# Side-chain replacements in a minibinder against a Pseudomonas GNAT family N-acetyltransferase

A strand tyrosine, with its backbone open to hydrogen bonding and an aromatic helix nearby, marked the binding site on this Pseudomonas GNAT family N-acetyltransferase. An 89-residue minibinder met the site with its third helix and its C-terminal loop. All structures and outcomes described here were computed, and none was verified by experiment.

Target sequence: MTPFRIRDLENTDVEALLAFEIHNREWFESHIDARDPAFYSGTGVTDHIESYLADFAAGAWHPFVIEDSNGRIVGRANLKSIHSPHGCAEVGYRIDQRVCGQGLATQALQHLIEAARVRWELTQLVAYVYERNVGSRKVLERCGFVPDALSGSEEIEGGGRFVLSI

Starting binder sequence: SILSGMSPAQLAELRRLIERFENGDGDDPELRRAFLRFQRRHRKAMRYLRAALVFGEPIGDALDDRDARLLRRMFRAYDPDFFSAVADR

Here is the predicted structure of the unmutated complex.
Amino acid sequence: MTPFRIRDLENTDVEALLAFEIHNREWFESHIDARDPAFYSGTGVTDHIESYLADFAAGAWHPFVIEDSNGRIVGRANLKSIHSPHGCAEVGYRIDQRVCGQGLATQALQHLIEAARVRWELTQLVAYVYERNVGSRKVLERCGFVPDALSGSEEIEGGGRFVLSI
Amino acid sequence: SILSGMSPAQLAELRRLIERFENGDGDDPELRRAFLRFQRRHRKAMRYLRAALVFGEPIGDALDDRDARLLRRMFRAYDPDFFSAVADR
Repeated sequence: MTPFRIRDLENTDVEALLAFEIHNREWFESHIDARDPAFYSGTGVTDHIESYLADFAAGAWHPFVIEDSNGRIVGRANLKSIHSPHGCAEVGYRIDQRVCGQGLATQALQHLIEAARVRWELTQLVAYVYERNVGSRKVLERCGFVPDALSGSEEIEGGGRFVLSI
Repeated sequence: SILSGMSPAQLAELRRLIERFENGDGDDPELRRAFLRFQRRHRKAMRYLRAALVFGEPIGDALDDRDARLLRRMFRAYDPDFFSAVADR
């Protein structure tokens, strides 16, 4: 029995997702760009979830949450900008600071790769990670992502583009 | 193509946003809000445009190379999900 479960985002996740994002706000902002302050409210997260689920229904996004054994959300994982005619998508994930170092980010990314291959029949995944975000880069590399030299230029200031063929 | 998803008027609005970005400070909160409103109003077309720019695909004749580069910078600057991977080791 695993202590964590990865499942699709649901419209009933408002409170659990808000708590997760508030609790980890400073941690995430140290690694990636900040969200609008308005996001950190019941209304803001409700709108966010509705937008993500609309994109999921349209076949453009696949949002997941990661739950612990108590049903708390401790992570998120997303296939983003799914572009089925060309078989590609972007990936993103974020893990609660208190459960980092337990292989959960790797597990989340493997889940995204499996969904991309099986459900969406994609052949390429892309990730954008800031250079300072060493932990996320190691997770990407562990899962077989490699730097994309053509897109690692000055136009992505302070960050890099990573690709995986699947 | 991007053109099939946007009217000439919609494309003209997008070009005006790109021009403002080039001529102004990219940290302008009003421009960021205007870009995000445009993105929400034209979600399907902007989603395809973002994907084309992310995956290095042609976006047709509607935007020249300069406008395409500026638009890519706008997505990077204003979309909080562009760099959205966080893990600790």

Every replacement was made in the binder, and each mutant was compared with the parent, meaning the best design up to that point.

## 1. Phe83Gly

Phe83Gly probably left the binder holding the target about as tightly as before. In the C-terminal loop, Phe83 had rested against target Tyr128, Val129, Tyr130 and Ile156. Glycine gave up that packing but formed a backbone hydrogen bond to target Glu90, which may have offset the loss. The parent was kept.

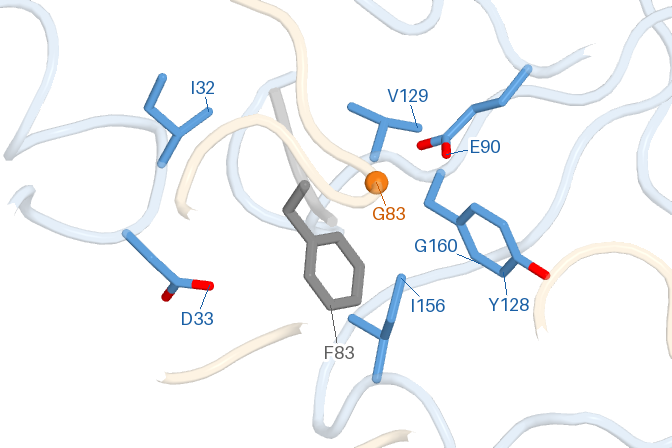
Phe83Gly near target Glu90, Tyr128, Val129 and Ile156, with the old side chain gray, the new residue orange and target residues blue. Dashes in these pictures mark polar contacts in a single prediction; the text follows the consensus of the predictions, so the two can differ.

## 2. Phe83Tyr

When Phe83Tyr was modeled, the complex was stabilized. Tyrosine preserved the packing of phenylalanine, extended it to target Gly159 and hydrogen-bonded to target Glu155. A ring tipped with a hydroxyl apparently suited this patch of aromatic and polar groups. The mutant became the parent.

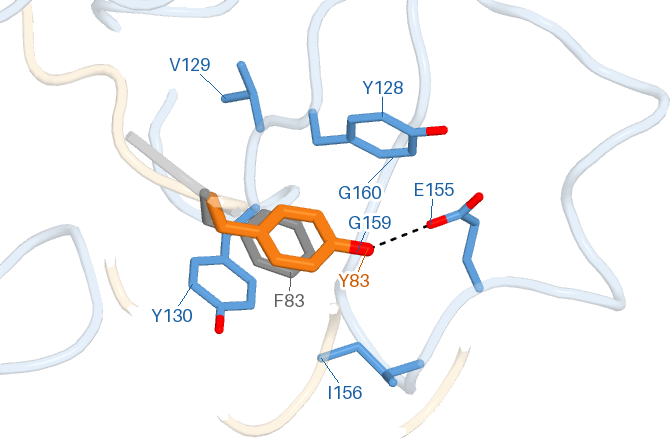
Phe83Tyr with target Tyr128, Val129, Tyr130, Glu155, Ile156 and Gly159.

## 3. Ala87Leu

Compared with the parent, the Ala87Leu mutant was predicted to bind worse. Ala87, further along the loop, had fitted against target Tyr93, Ser136 and Val139, with a backbone hydrogen bond to Ser136. Leucine lost these contacts and lay against target Trp27, Phe28 and His31 instead, suggesting that it was too large for alanine's niche. It was not retained.

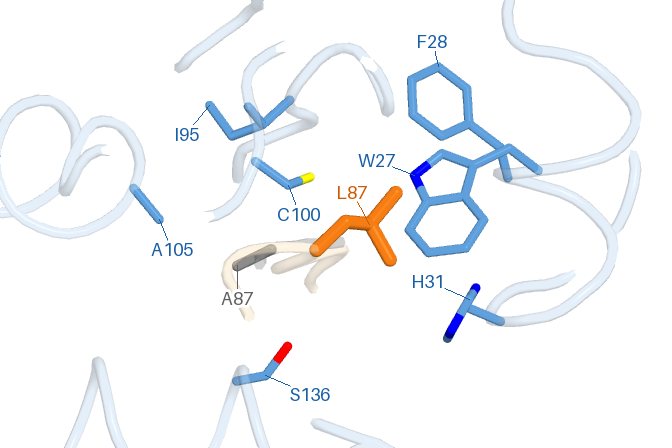
Ala87Leu with target Trp27, Phe28, His31 and Ser136.

## 4. Arg43Ile/Val54Arg/Arg76Lys

For predicted binding, Arg43Ile/Val54Arg/Arg76Lys was severely detrimental. In the parent, Arg43 of helix 3 and Arg76 of helix 4 formed salt bridges with target Asp55 and Glu155, respectively, while Val54 of helix 3 touched target Glu90 and Tyr128. The mutant could not be placed reliably on the target, so its contacts were unknown. Removing a charge pair or crowding the valine site could have contributed, but no single replacement could be blamed. The parent stood.

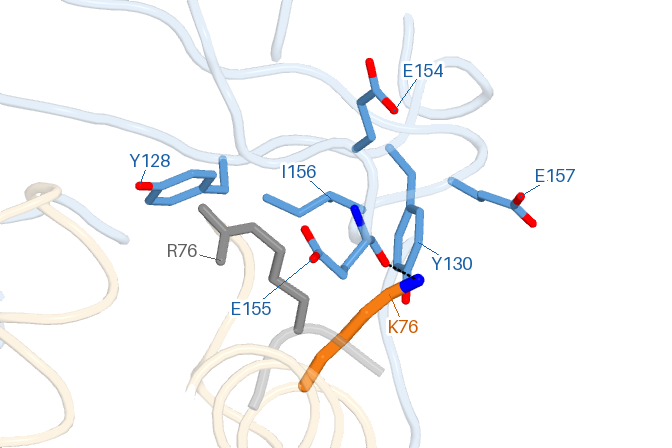
Arg76Lys with target Tyr128, Glu154, Glu155 and Ile156.

## 5. Ala85Ser

According to the structural model, Ala85Ser increased binding. Loop residue Ala85 had touched target Tyr93 and made backbone hydrogen bonds to target Asn133 and Ser136. Serine kept these and added a side-chain hydrogen bond to the Tyr93 backbone, probably satisfying a polar group at little cost in space. This mutant became the parent.

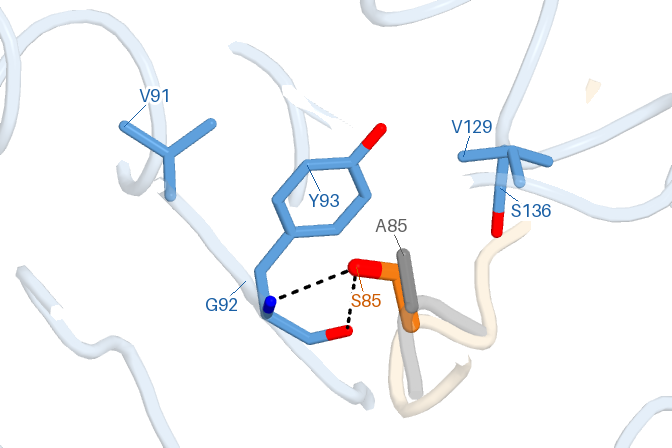
Ala85Ser with target Val91, Gly92, Tyr93 and Ser136.

## 6. Ala87Leu with Ser85 present

Carrying Ala87Leu, the new parent was predicted to bind far more weakly. Leucine again left target Tyr93 for Trp27 and His31. Its own backbone bond to target Ser136 survived, but that of binder Ser85 was lost, so the extra bulk seemed to disturb neighboring loop residues. Alanine was kept.

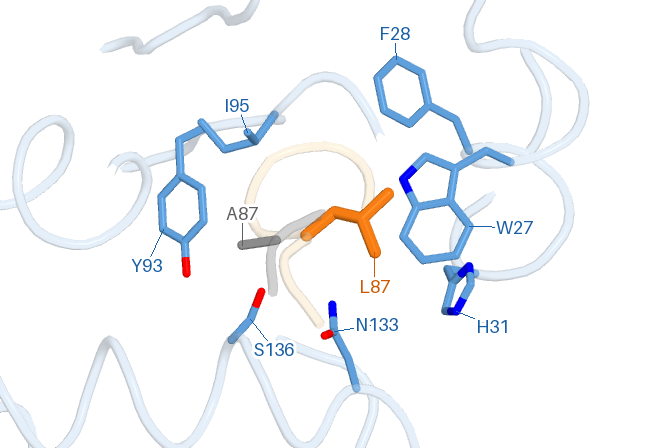
Ala87Leu with target Trp27, His31, Tyr93 and Ser136.

## 7. Phe55His/Ser84Pro/Ala87Leu

Phe55His/Ser84Pro/Ala87Leu probably left the binder attached much less tightly. In helix 3, Phe55 had contacted target Ser81, His83, Cys88, Ala89 and Val126. Histidine packed only against Cys88 and Ala89, but hydrogen-bonded to the Ser81 backbone. In the loop, proline gave up the hydrogen bonds of Ser84 to target Lys80 and Arg94 and lay against target Tyr128 and Tyr130, while leucine moved toward target Phe28 and His31. The binder shifted on the target. Leucine had already been unfavorable alone, but the share of each replacement was unresolved, and the set was discarded.

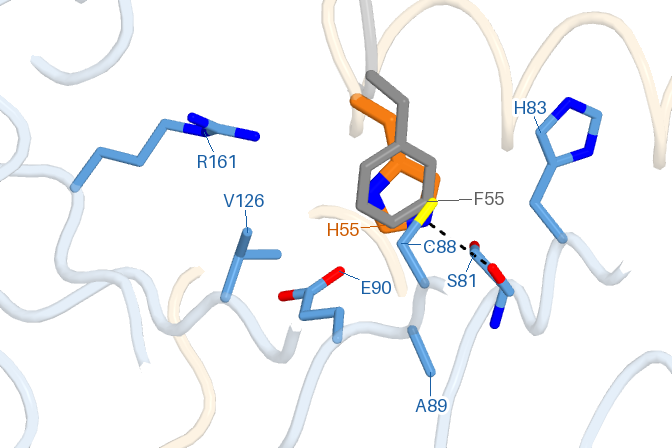
Phe55His with target Ser81, His83, Cys88, Ala89 and Val126.

## 8. Glu57Asn/Arg73His/Arg76Tyr

When Glu57Asn/Arg73His/Arg76Tyr was modeled, the complex was destabilized. Glu57, in the loop after helix 3, had hydrogen-bonded to target His83 and His86, whereas asparagine only touched His86. In helix 4, histidine replaced the marginal contacts of Arg73 with packing against target Glu155 and Ile156. Tyr76 stayed beside target Tyr128 and exchanged Glu154 for Gly152 and Ile156. Removing positive charge near this acidic stretch of the target may have been costly, although that was not tested separately. The parent was kept.

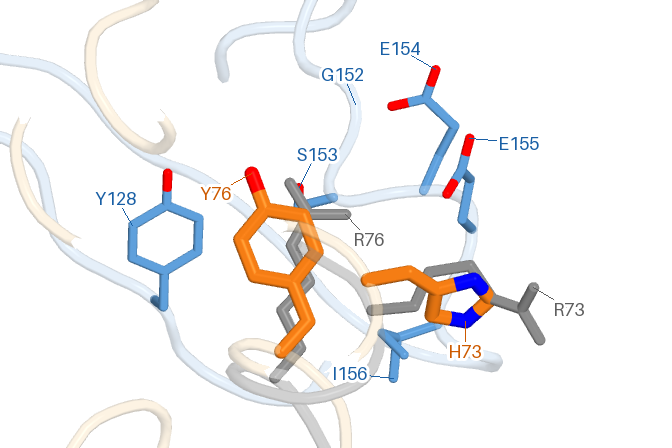
Arg73His and Arg76Tyr with target Tyr128, Gly152, Glu154, Glu155 and Ile156.

## 9. Phe55His/Ser84Pro/Val86Asn

The Phe55His/Ser84Pro/Val86Asn mutant was judged by the model to bind worse than the parent. His55 again bonded to the backbone of target Ser81, and Pro84 only grazed the target. Loop residue Val86 had nestled against target Trp27, Phe28, His31 and Ile32, pairing its backbone with target Tyr93 and Ile95. Asparagine left that cluster and hydrogen-bonded to target Tyr128 and Asn133 as the binder shifted. The new bonds apparently did not compensate for the lost anchoring, and the set was dropped.

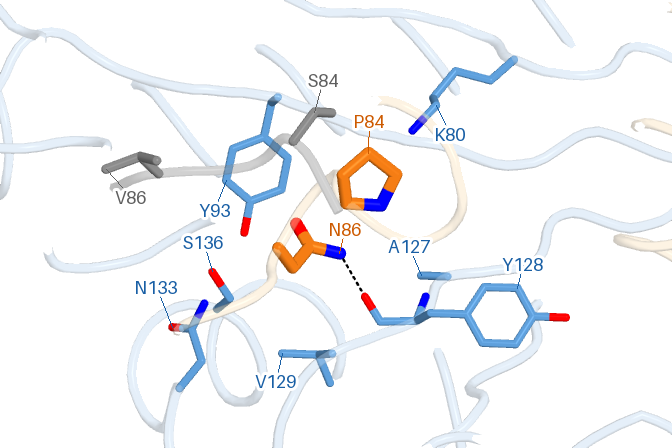
Val86Asn and Ser84Pro with target Lys80, Tyr93, Tyr128, Asn133 and Ser136, the old binder laid onto the new pose.

## 10. Ser85Trp

For predicted binding, Ser85Trp was strongly detrimental. Tryptophan lost the hydrogen bonds of serine to target Tyr93, Asn133 and Ser136, and settled against target Ile32, Tyr128, Val129 and Tyr130. Binder Phe82 and Tyr83 also lost packing. A site that accepted alanine and serine presumably had no room for an indole. Serine was retained.

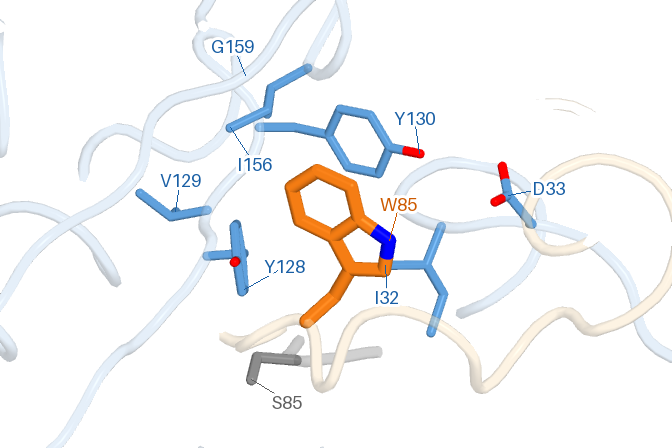
Ser85Trp with target Ile32, Tyr128, Val129 and Tyr130.

## 11. Val86Asn

According to the structural model, Val86Asn alone decreased binding. Asparagine stayed near target Phe28 and His31 and still bonded to the backbones of target Tyr93 and Ile95, but lost contact with target Trp27, Ile32 and Ser136. A polar amide was probably a poor match for this largely nonpolar pocket. Valine was kept.

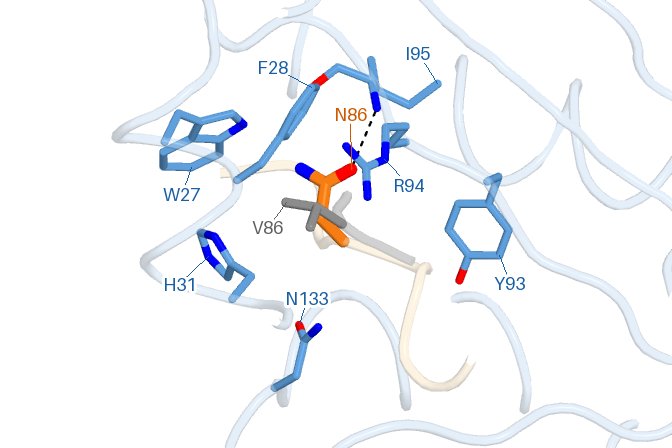
Val86Asn with target Trp27, Phe28, His31, Tyr93 and Ile95.

## 12. Ser84Pro

Carrying Ser84Pro alone, the binder was expected to bind far worse than the parent. The hydrogen bonds to target Lys80 and Arg94 disappeared, proline scarcely reached target Ile32 and Tyr128, and the binder moved, as in both earlier mutants with this replacement. Proline lacks a hydroxyl and a backbone NH and restricts the chain, any of which could have upset the loop. It was not adopted.

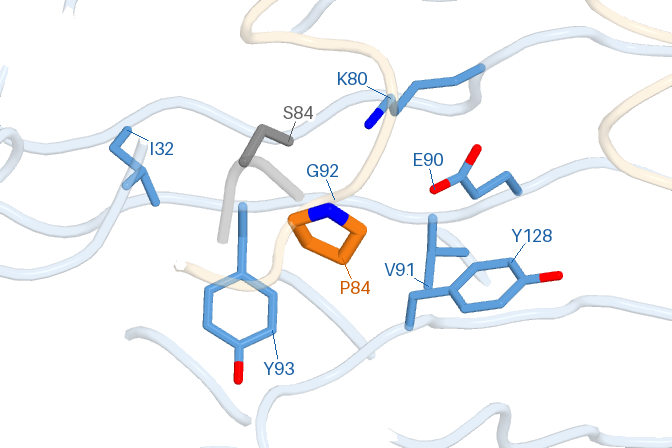
Ser84Pro with target Ile32, Lys80, Tyr93 and Tyr128.

## 13. Val86Ile

Val86Ile probably loosened the binder's hold on the target. Isoleucine preserved the backbone hydrogen bonds and the packing against target Trp27, Phe28 and His31, but lost target Ile32. This small difference did not fully explain the result, though together with the asparagine mutant it suggested that the pocket selected for size as well as nonpolar character. Valine remained.

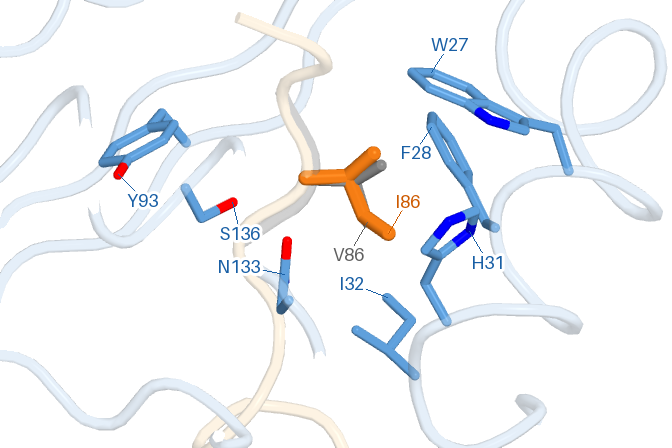
Val86Ile with target Trp27, Phe28, His31 and Ile32.

## 14. Tyr83Leu

When Tyr83Leu was modeled, the complex became less stable. Leucine still lay against target Tyr128, Val129 and Tyr130, but touched Ile156 in place of Gly159, much as phenylalanine had. Since glycine had matched phenylalanine, nonpolar bulk alone seemed to offer little here. Tyrosine's advantage may have come from its reach or its hydroxyl, although its bond to target Glu155 was no longer seen in this parent. Tyrosine was kept.

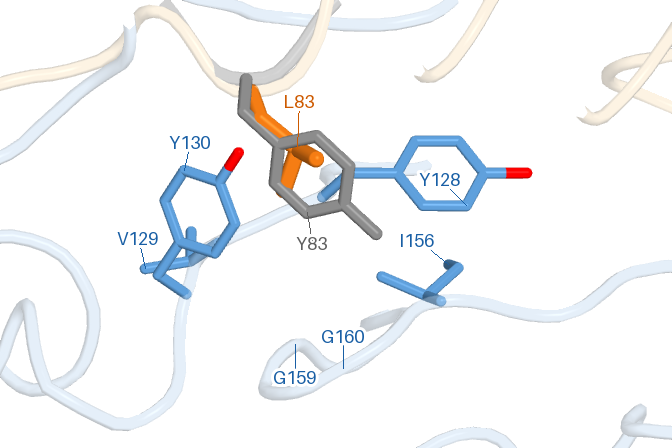
Tyr83Leu with target Tyr128, Val129, Tyr130, Ile156 and Gly159.

## 15. Phe55His/Glu57Val/Arg72Ile

Set against the parent, the Phe55His/Glu57Val/Arg72Ile mutant was predicted to bind better. His55 again traded some packing for a hydrogen bond to the backbone of target Ser81. Val57 lost the hydrogen bonds of glutamate but stayed against target His83 and His86, whose rings can accommodate a nonpolar neighbor. In helix 4, Arg72 had only brushed target Glu154, and isoleucine made no lasting contact. The gain could not be assigned to one replacement, though it suggested that His55 had not been the main liability in the earlier combinations. All three were carried forward.

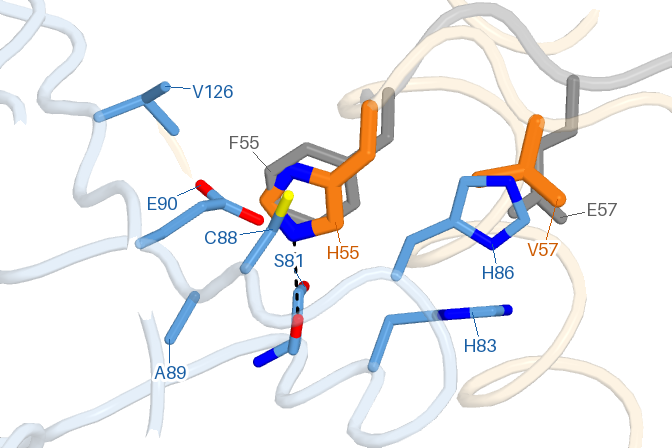
Phe55His and Glu57Val with target Ser81, His83, His86, Cys88 and Ala89.

## Final design and requirements of the site

The best design carried Phe55His/Glu57Val/Arg72Ile/Phe83Tyr/Ala85Ser. It was predicted to bind far better than the starting binder, with a confidently modeled interface.

Final binder sequence: SILSGMSPAQLAELRRLIERFENGDGDDPELRRAFLRFQRRHRKAMRYLRAALVHGVPIGDALDDRDARLLIRMFRAYDPDFYSSVADR

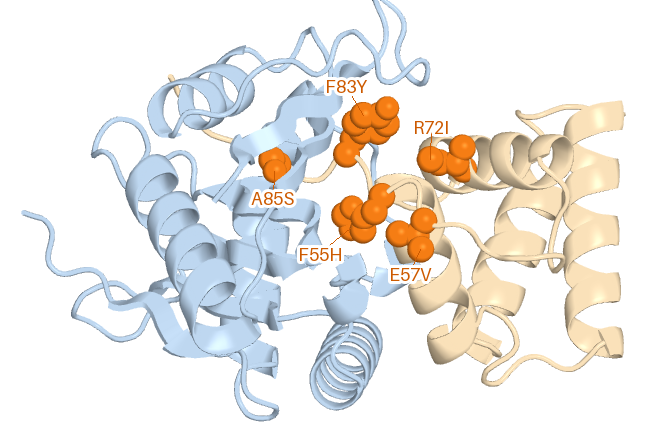
The final complex, with the target pale blue, the binder pale orange and side chains that differ from the start shown as orange spheres.

The predictions favored a closely fitted C-terminal loop, hydrogen-bonded along target Tyr93 to Ile95 and to target Asn133 and Ser136. The preferred binder residues were tyrosine at 83 against target Tyr128 to Tyr130, serine at 84 and 85 for hydrogen bonding, valine at 86 in the pocket by target Trp27 and Phe28, and alanine at 87.

Helix 3 supplied a second anchor, with binder Arg43 and Arg47 paired with target Asp55, binder Arg50 paired with target Glu90, and binder Val54 against target Tyr128. Histidine at binder position 55 and valine at 57 were favored as a set with Ile72. The models disfavored proline at binder position 84, bulky side chains at 85 or 87, a larger or polar residue at 86, and leucine in place of Tyr83.